# Designing a minibinder against a Solanum commersonii AP2/ERF domain

A tryptophan lies exposed on the β-sheet of this AP2/ERF domain-containing protein from Solanum commersonii, surrounded by arginines and lysines. That basic face is the site for a 76-residue minibinder. Structures and outcomes alike are computed, not measured, with each variant's binding judged from its predicted interface.

Target sequence: MVSSKEKKDTKLLQENVKKYRGVRQRKWGRWVAEIRDVRMNKRRWLGSFNTALEAALAYDKAAIEIKGANAVTNIIEPPPKESHPIHQ

Starting binder: GPPEAEYKEFPTAEAAIAFLDTLSLEELRRVYADKDEDGDGFVIWVNVPIEDLNDGYSPEERKRSYKELIREYAAQ

Predicted starting complex, target first:
């Protein structure tokens, strides 16, 4: 039983069939990802991937790019909310 | 340069299916269709990079699969 990274590992280990945000498996095997870019009120095509994990990571990176610390992600922990200028 | 991926939104299954039926086999090589998770309609991406859809399946099989998916969601 792996205890380090348990919050991420639990999510991954229990997710043999879990659906990731923004990710859909094509009927014929590949995984695709898209995200709604609320800054532009548009959808962004993120690509297709050989695994659900790769698609979920691509979604998470895009979500963080769009929302920063406020991103809702599948796997990647968003950066901390350090928007204040503490070290200017 | 090559056209970039774009999307069209369809409020009904019938409209989405009709659009798929307008596409040539070449156009179908670069098409992805799915339920619109932000609503009760459908999204069809066009000009998707071929490498994103290159899985060895024919355009006809893809179109059939998209129609089946659309009808399945519409029946829920």

Every change is in the binder, and each variant is built on and compared with the incumbent, the best design so far. Both chains have a Trp45, and in the starting model the two lie against each other.

## The central sheet and its flanking loops

The first variant, Asp34Asn with Gly39Thr, scores level with the starting design. In the binder's second strand, Asn34 still rests against target Arg24 but gives up the salt bridge, while Thr39 only grazes target Arg36. That bridge appears dispensable here, perhaps because binder Glu37 also pairs with Arg24.

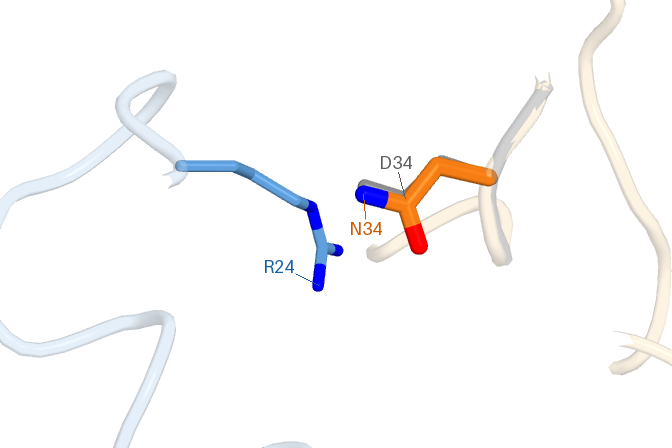
Asp34Asn beside target Arg24, with the old side chain overlaid in gray, the new one in orange and the target in blue. In every panel, a dashed line is a polar contact in that particular model; some don't hold up in repeat predictions, and the text doesn't count them.

Tyr7Phe, Asp36Pro and Val48Met together are predicted to impair binding. Phe7 lies against target Lys42 as well as Arg43, and Met48 keeps the contact with target Trp45. Pro36, in a loop, cannot keep the salt bridge to target Arg43, and binder Glu37 loses its bridge to Arg24. The lost charge pairs are a plausible cause, though no change is tested alone.

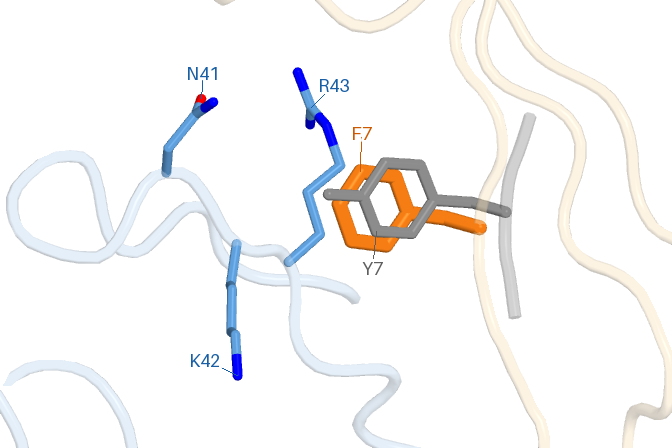
Tyr7Phe with target Asn41, Lys42 and Arg43.

Pro49Leu with Glu51Asp leaves predicted binding essentially unchanged. Both loop positions only brush the target, before and after. Nearby binder Asp52 loses some of its hydrogen bonds and its contact with target Gly47, and the contacts do not explain why this costs nothing.

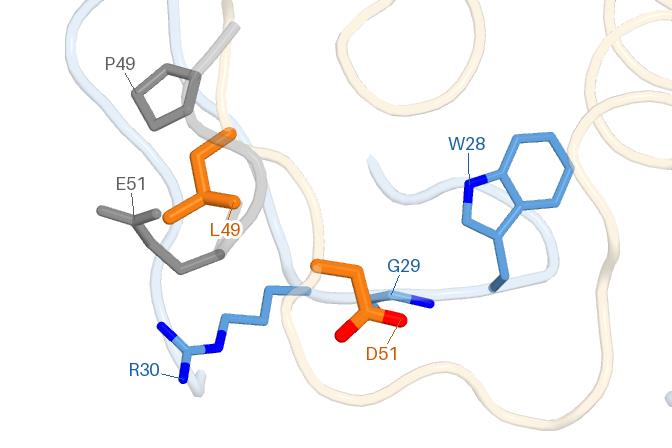
Glu51Asp and Pro49Leu near target Trp28, Gly29 and Arg30.

The combination of Glu37Asp, Glu51Lys and Tyr73Glu scores about the same as the incumbent. The shorter Asp37 still pairs with target Arg24, and position 51 stays peripheral despite its reversed charge. In the third helix, Glu73 gives up the tyrosine's hydrogen bond to Arg24.

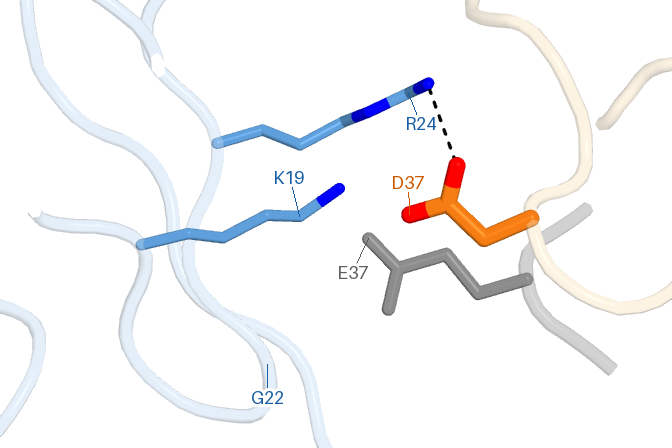
Glu37Asp with target Lys19, Gly22 and Arg24.

Asn54Glu, Tyr57Phe and Tyr73Asp make no clear difference to predicted binding. Glu54 just reaches target Arg30, Phe57 eases away from target Trp28, and position 73 again loses its bond to Arg24. Acids placed without a firm partner seem to add little, even against so basic a face.

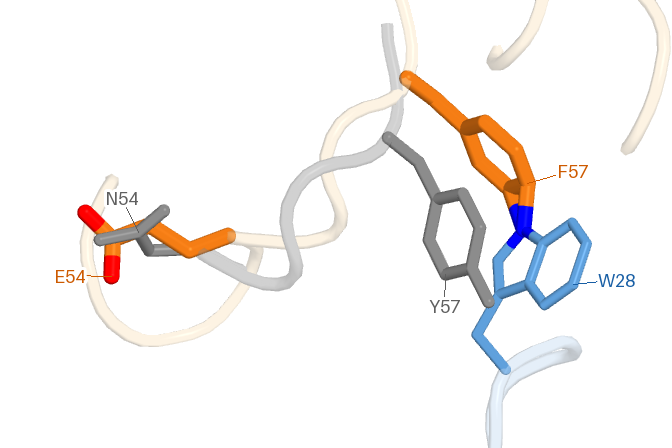
Tyr57Phe and Asn54Glu with target Trp28.

## The arginine clusters and the strand edge

Asp38Glu with Asp55Gln is predicted to improve binding. Asp38, in a binder loop, pairs only with target Arg36, whereas glutamate is one methylene longer and bridges both Arg36 and Arg43. Gln55 loses its salt bridge to target Arg26, which binder Asp34 takes up. The longer reach at 38 is a likely source of the gain, although it is not isolated. Both changes enter the incumbent.

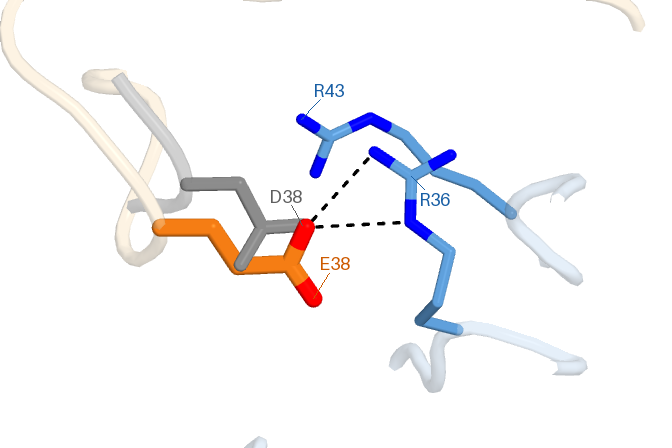
Asp38Glu with target Arg36 and Arg43.

Tyr32Glu, on its own, scores above the incumbent. The second-strand tyrosine lies against target Arg26, Val32 and Trp45. Glutamate keeps the Trp45 contact and forms salt bridges with both Arg24 and Arg26, suggesting that this spot suits a negative charge better than a ring. The gain comes despite the loss of binder Glu37's bridge to Arg24 and binder Trp45's hydrogen bond to target Glu34. Glu32 is carried forward.

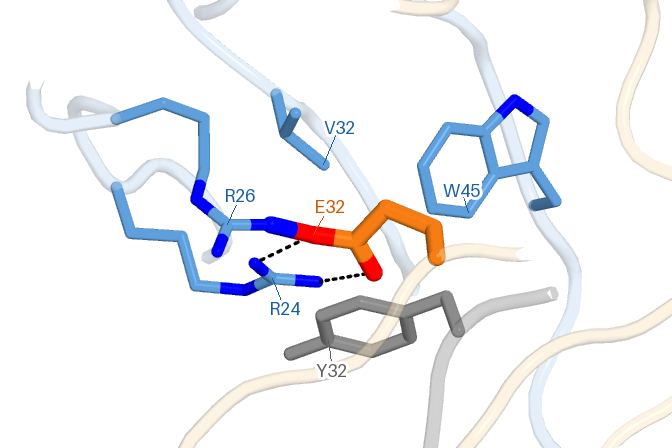
Tyr32Glu with target Arg24, Arg26, Val32 and Trp45.

With Lys35Arg, Val48Asn and Asp52Gln, the binder is predicted to bind much more weakly. Position 35 has no lasting contact either way, and Asn48 still meets target Trp45. Asp52, however, fastens its loop to the target strand, hydrogen bonding to Trp45 and Ser48 and lying against Gly47. Gln52 retains only glancing contact, and the binder shifts on the target. Losing this anchor probably matters most, though the polar Asn48 may contribute.

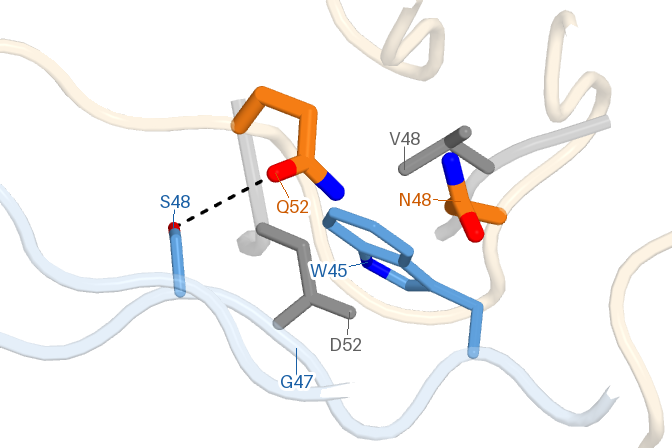
Asp52Gln and Val48Asn with target Trp45, Gly47 and Ser48.

Glu37Gln, Gln55Asp and Ser65Arg together are predicted to improve binding. Gln37 settles against target Arg24, which the glutamate now only skims, and the restored Asp55 lightly touches Arg26. In the third helix, Arg65 reaches target Trp28 where serine does not, and arginine's flat, charged end generally suits an aromatic ring. Binder Tyr66 also meets Trp28 and hydrogen bonds to Arg26, while Asp34 lets go of that arginine. The credit cannot be divided, and all three changes are kept.

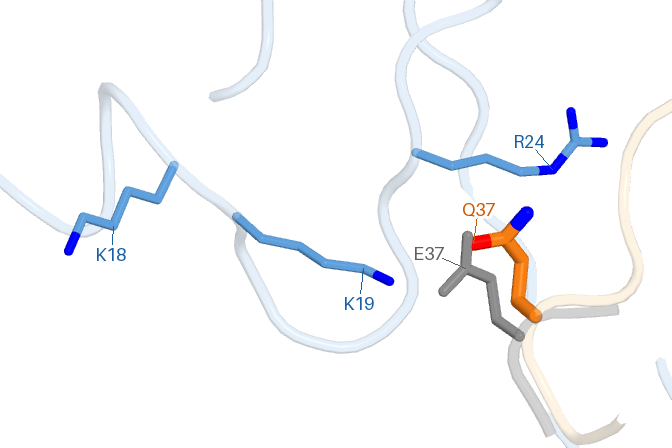
Glu37Gln with target Lys18, Lys19 and Arg24.

Glu32Gln with Glu38Lys scores far below the incumbent. Gln32 has nearly the shape of glutamate and preserves the packing, but offers only a hydrogen bond to target Arg24 in place of the salt bridges. Lys38 loses its bridges too and puts a positive charge next to target Arg36. The result suggests that charge matters at one or both positions.

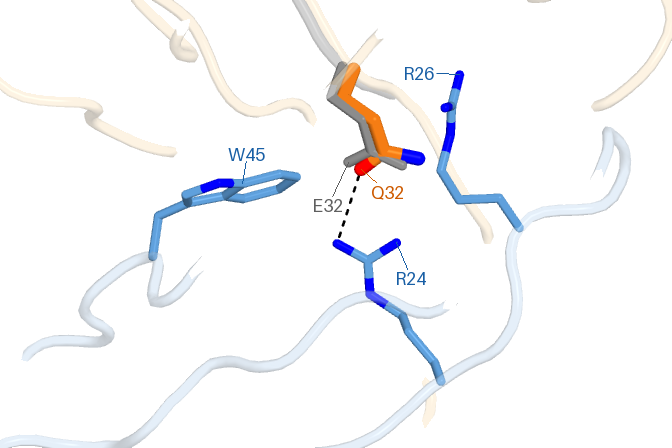
Glu32Gln with target Arg24, Arg26 and Trp45.

Val43Leu has no appreciable effect on predicted binding. The larger side chain in the binder's third strand makes fuller contact with target Arg43, but extra nonpolar contact there apparently adds little.

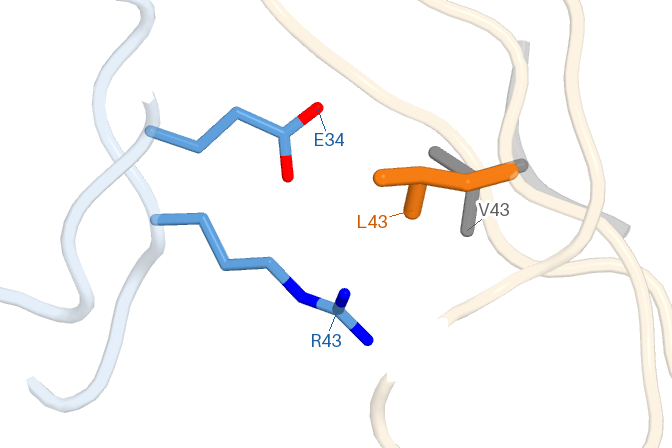
Val43Leu with target Glu34 and Arg43.

Glu9Tyr with Asp52Val is predicted to impair binding severely. Tyr9, in the first strand, loses the salt bridge to target Arg43. Val52 has no polar side-chain atoms, and the position's hydrogen bonds all disappear, leaving it skimming the target strand from Trp45 to Ser48. Either loss could contribute, but this is another large drop that accompanies replacement of Asp52.

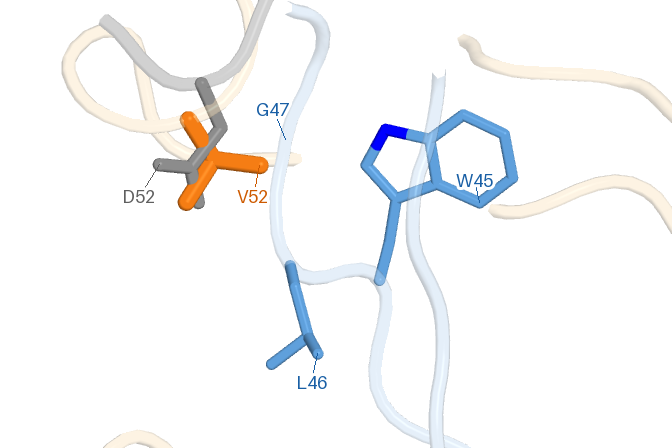
Asp52Val with target Trp45, Leu46 and Gly47.

## The rim and its neighboring polar contacts

Glu51Asp, now alone, scores on a par with the incumbent. Either acid only grazes target Arg30. Binder Trp45's hydrogen bond to target Glu34, which the incumbent has regained, disappears again without evident cost.

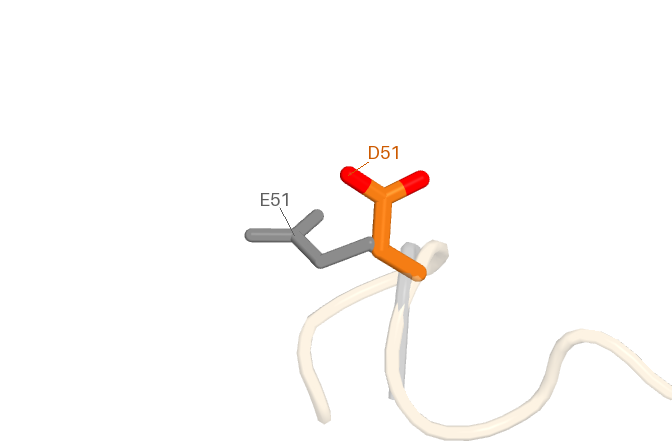
Glu51Asp, with no target residue close enough to be drawn.

Predicted binding holds steady with Glu4Arg. Neither side chain at this N-terminal position keeps contact with the target, which may be why the charge reversal is tolerated.

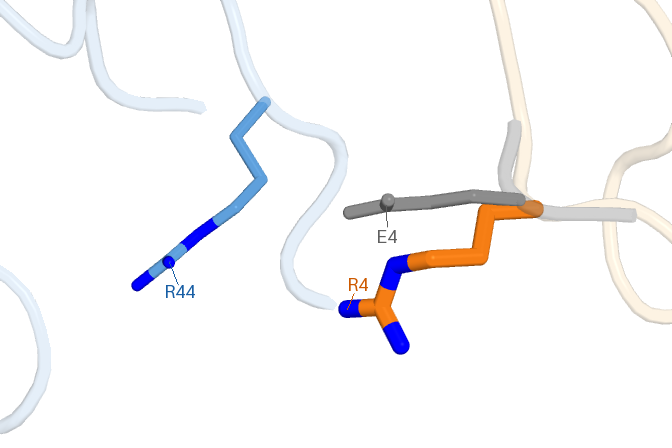
Glu4Arg with target Arg44.

The variant carrying Asp52Glu and Arg65Ile is predicted to bind more weakly. Glu52 keeps the charge and some hydrogen bonding, but loses the bond to the backbone of target Ser48 and some close packing. Ile65 still touches target Trp28, without a charge to offer the ring. Aspartate's shorter reach may fit the strand edge better, though the change at 65 could share responsibility.

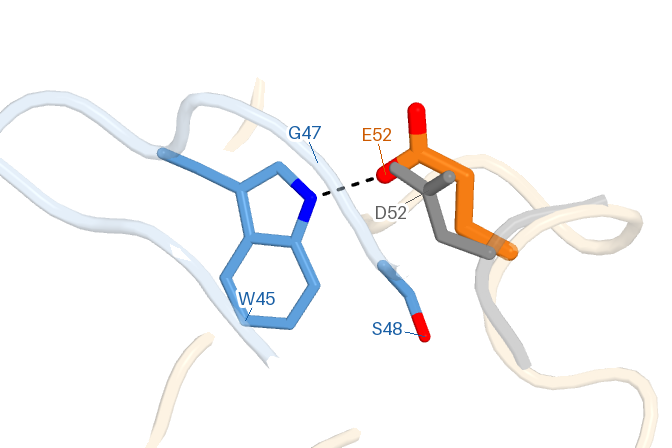
Asp52Glu with target Trp45, Gly47 and Ser48.

Glu9Gln with Leu69Ile scores about even with the incumbent. Ile69, in the third helix, rests against target Lys27 as leucine does. Gln9 gives up the salt bridge to target Arg43, perhaps harmlessly because binder Asp36 and Glu38 also serve that arginine.

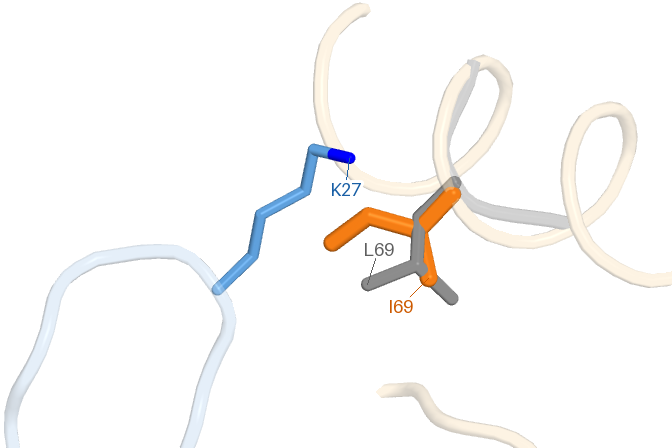
Leu69Ile with target Lys27.

Glu9Lys with Asp36Ser scores below the incumbent. Both positions lose their salt bridges to target Arg43, and binder Glu38 loses its bridge to Arg36. Since a neutral residue at 9 can be tolerated, the likelier causes are the loss of Asp36, the added positive charge, or the removal of both acids at once.

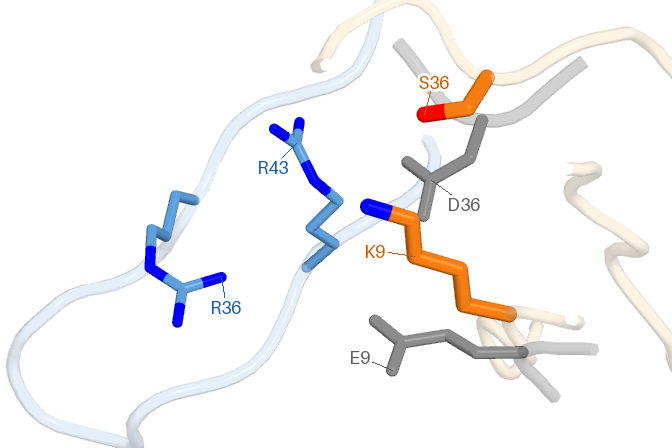
Glu9Lys and Asp36Ser with target Arg36 and Arg43.

## The assembled interface

The best design is the incumbent formed when Glu37Gln, Gln55Asp and Ser65Arg are added. It differs from the start by Tyr32Glu, Glu37Gln, Asp38Glu and Ser65Arg, with position 55 back to aspartate. It scores far above the starting design, and its interface is predicted with confidence.

Final binder: GPPEAEYKEFPTAEAAIAFLDTLSLEELRRVEADKDQEGDGFVIWVNVPIEDLNDGYSPEERKRRYKELIREYAAQ

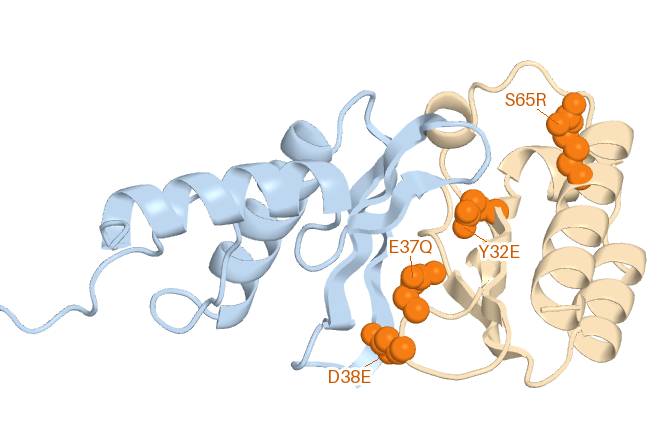
The final complex, with the target in pale blue, the binder in pale orange and the side chains that differ from the start as orange spheres.

## What the target wants

The predictions favor acids placed where each reaches a pair of arginines: binder Glu32 at target Arg24 and Arg26, and binder Glu38 at target Arg36 and Arg43. Only Glu32 is supported by a single change. They also favor keeping the short, hydrogen-bonding Asp52 against the target strand and Asp36 beside Arg43. Every variant replacing either scores lower, though always with other changes present.

Around these polar anchors, the favored design covers target Trp45 with binder Ala5, Trp45 and Val48, and target Trp28 with binder Tyr57, Arg65 and Tyr66. Binder Tyr7 lies along target Lys42 and Arg43. Not every salt bridge appears necessary, and binder positions 4, 43, 51 and 73 tolerate the substitutions tried.

The predictions argue against stripping several acids from the arginine clusters, putting lysine beside target Arg36 or Arg43, and making binder position 52 longer or nonpolar.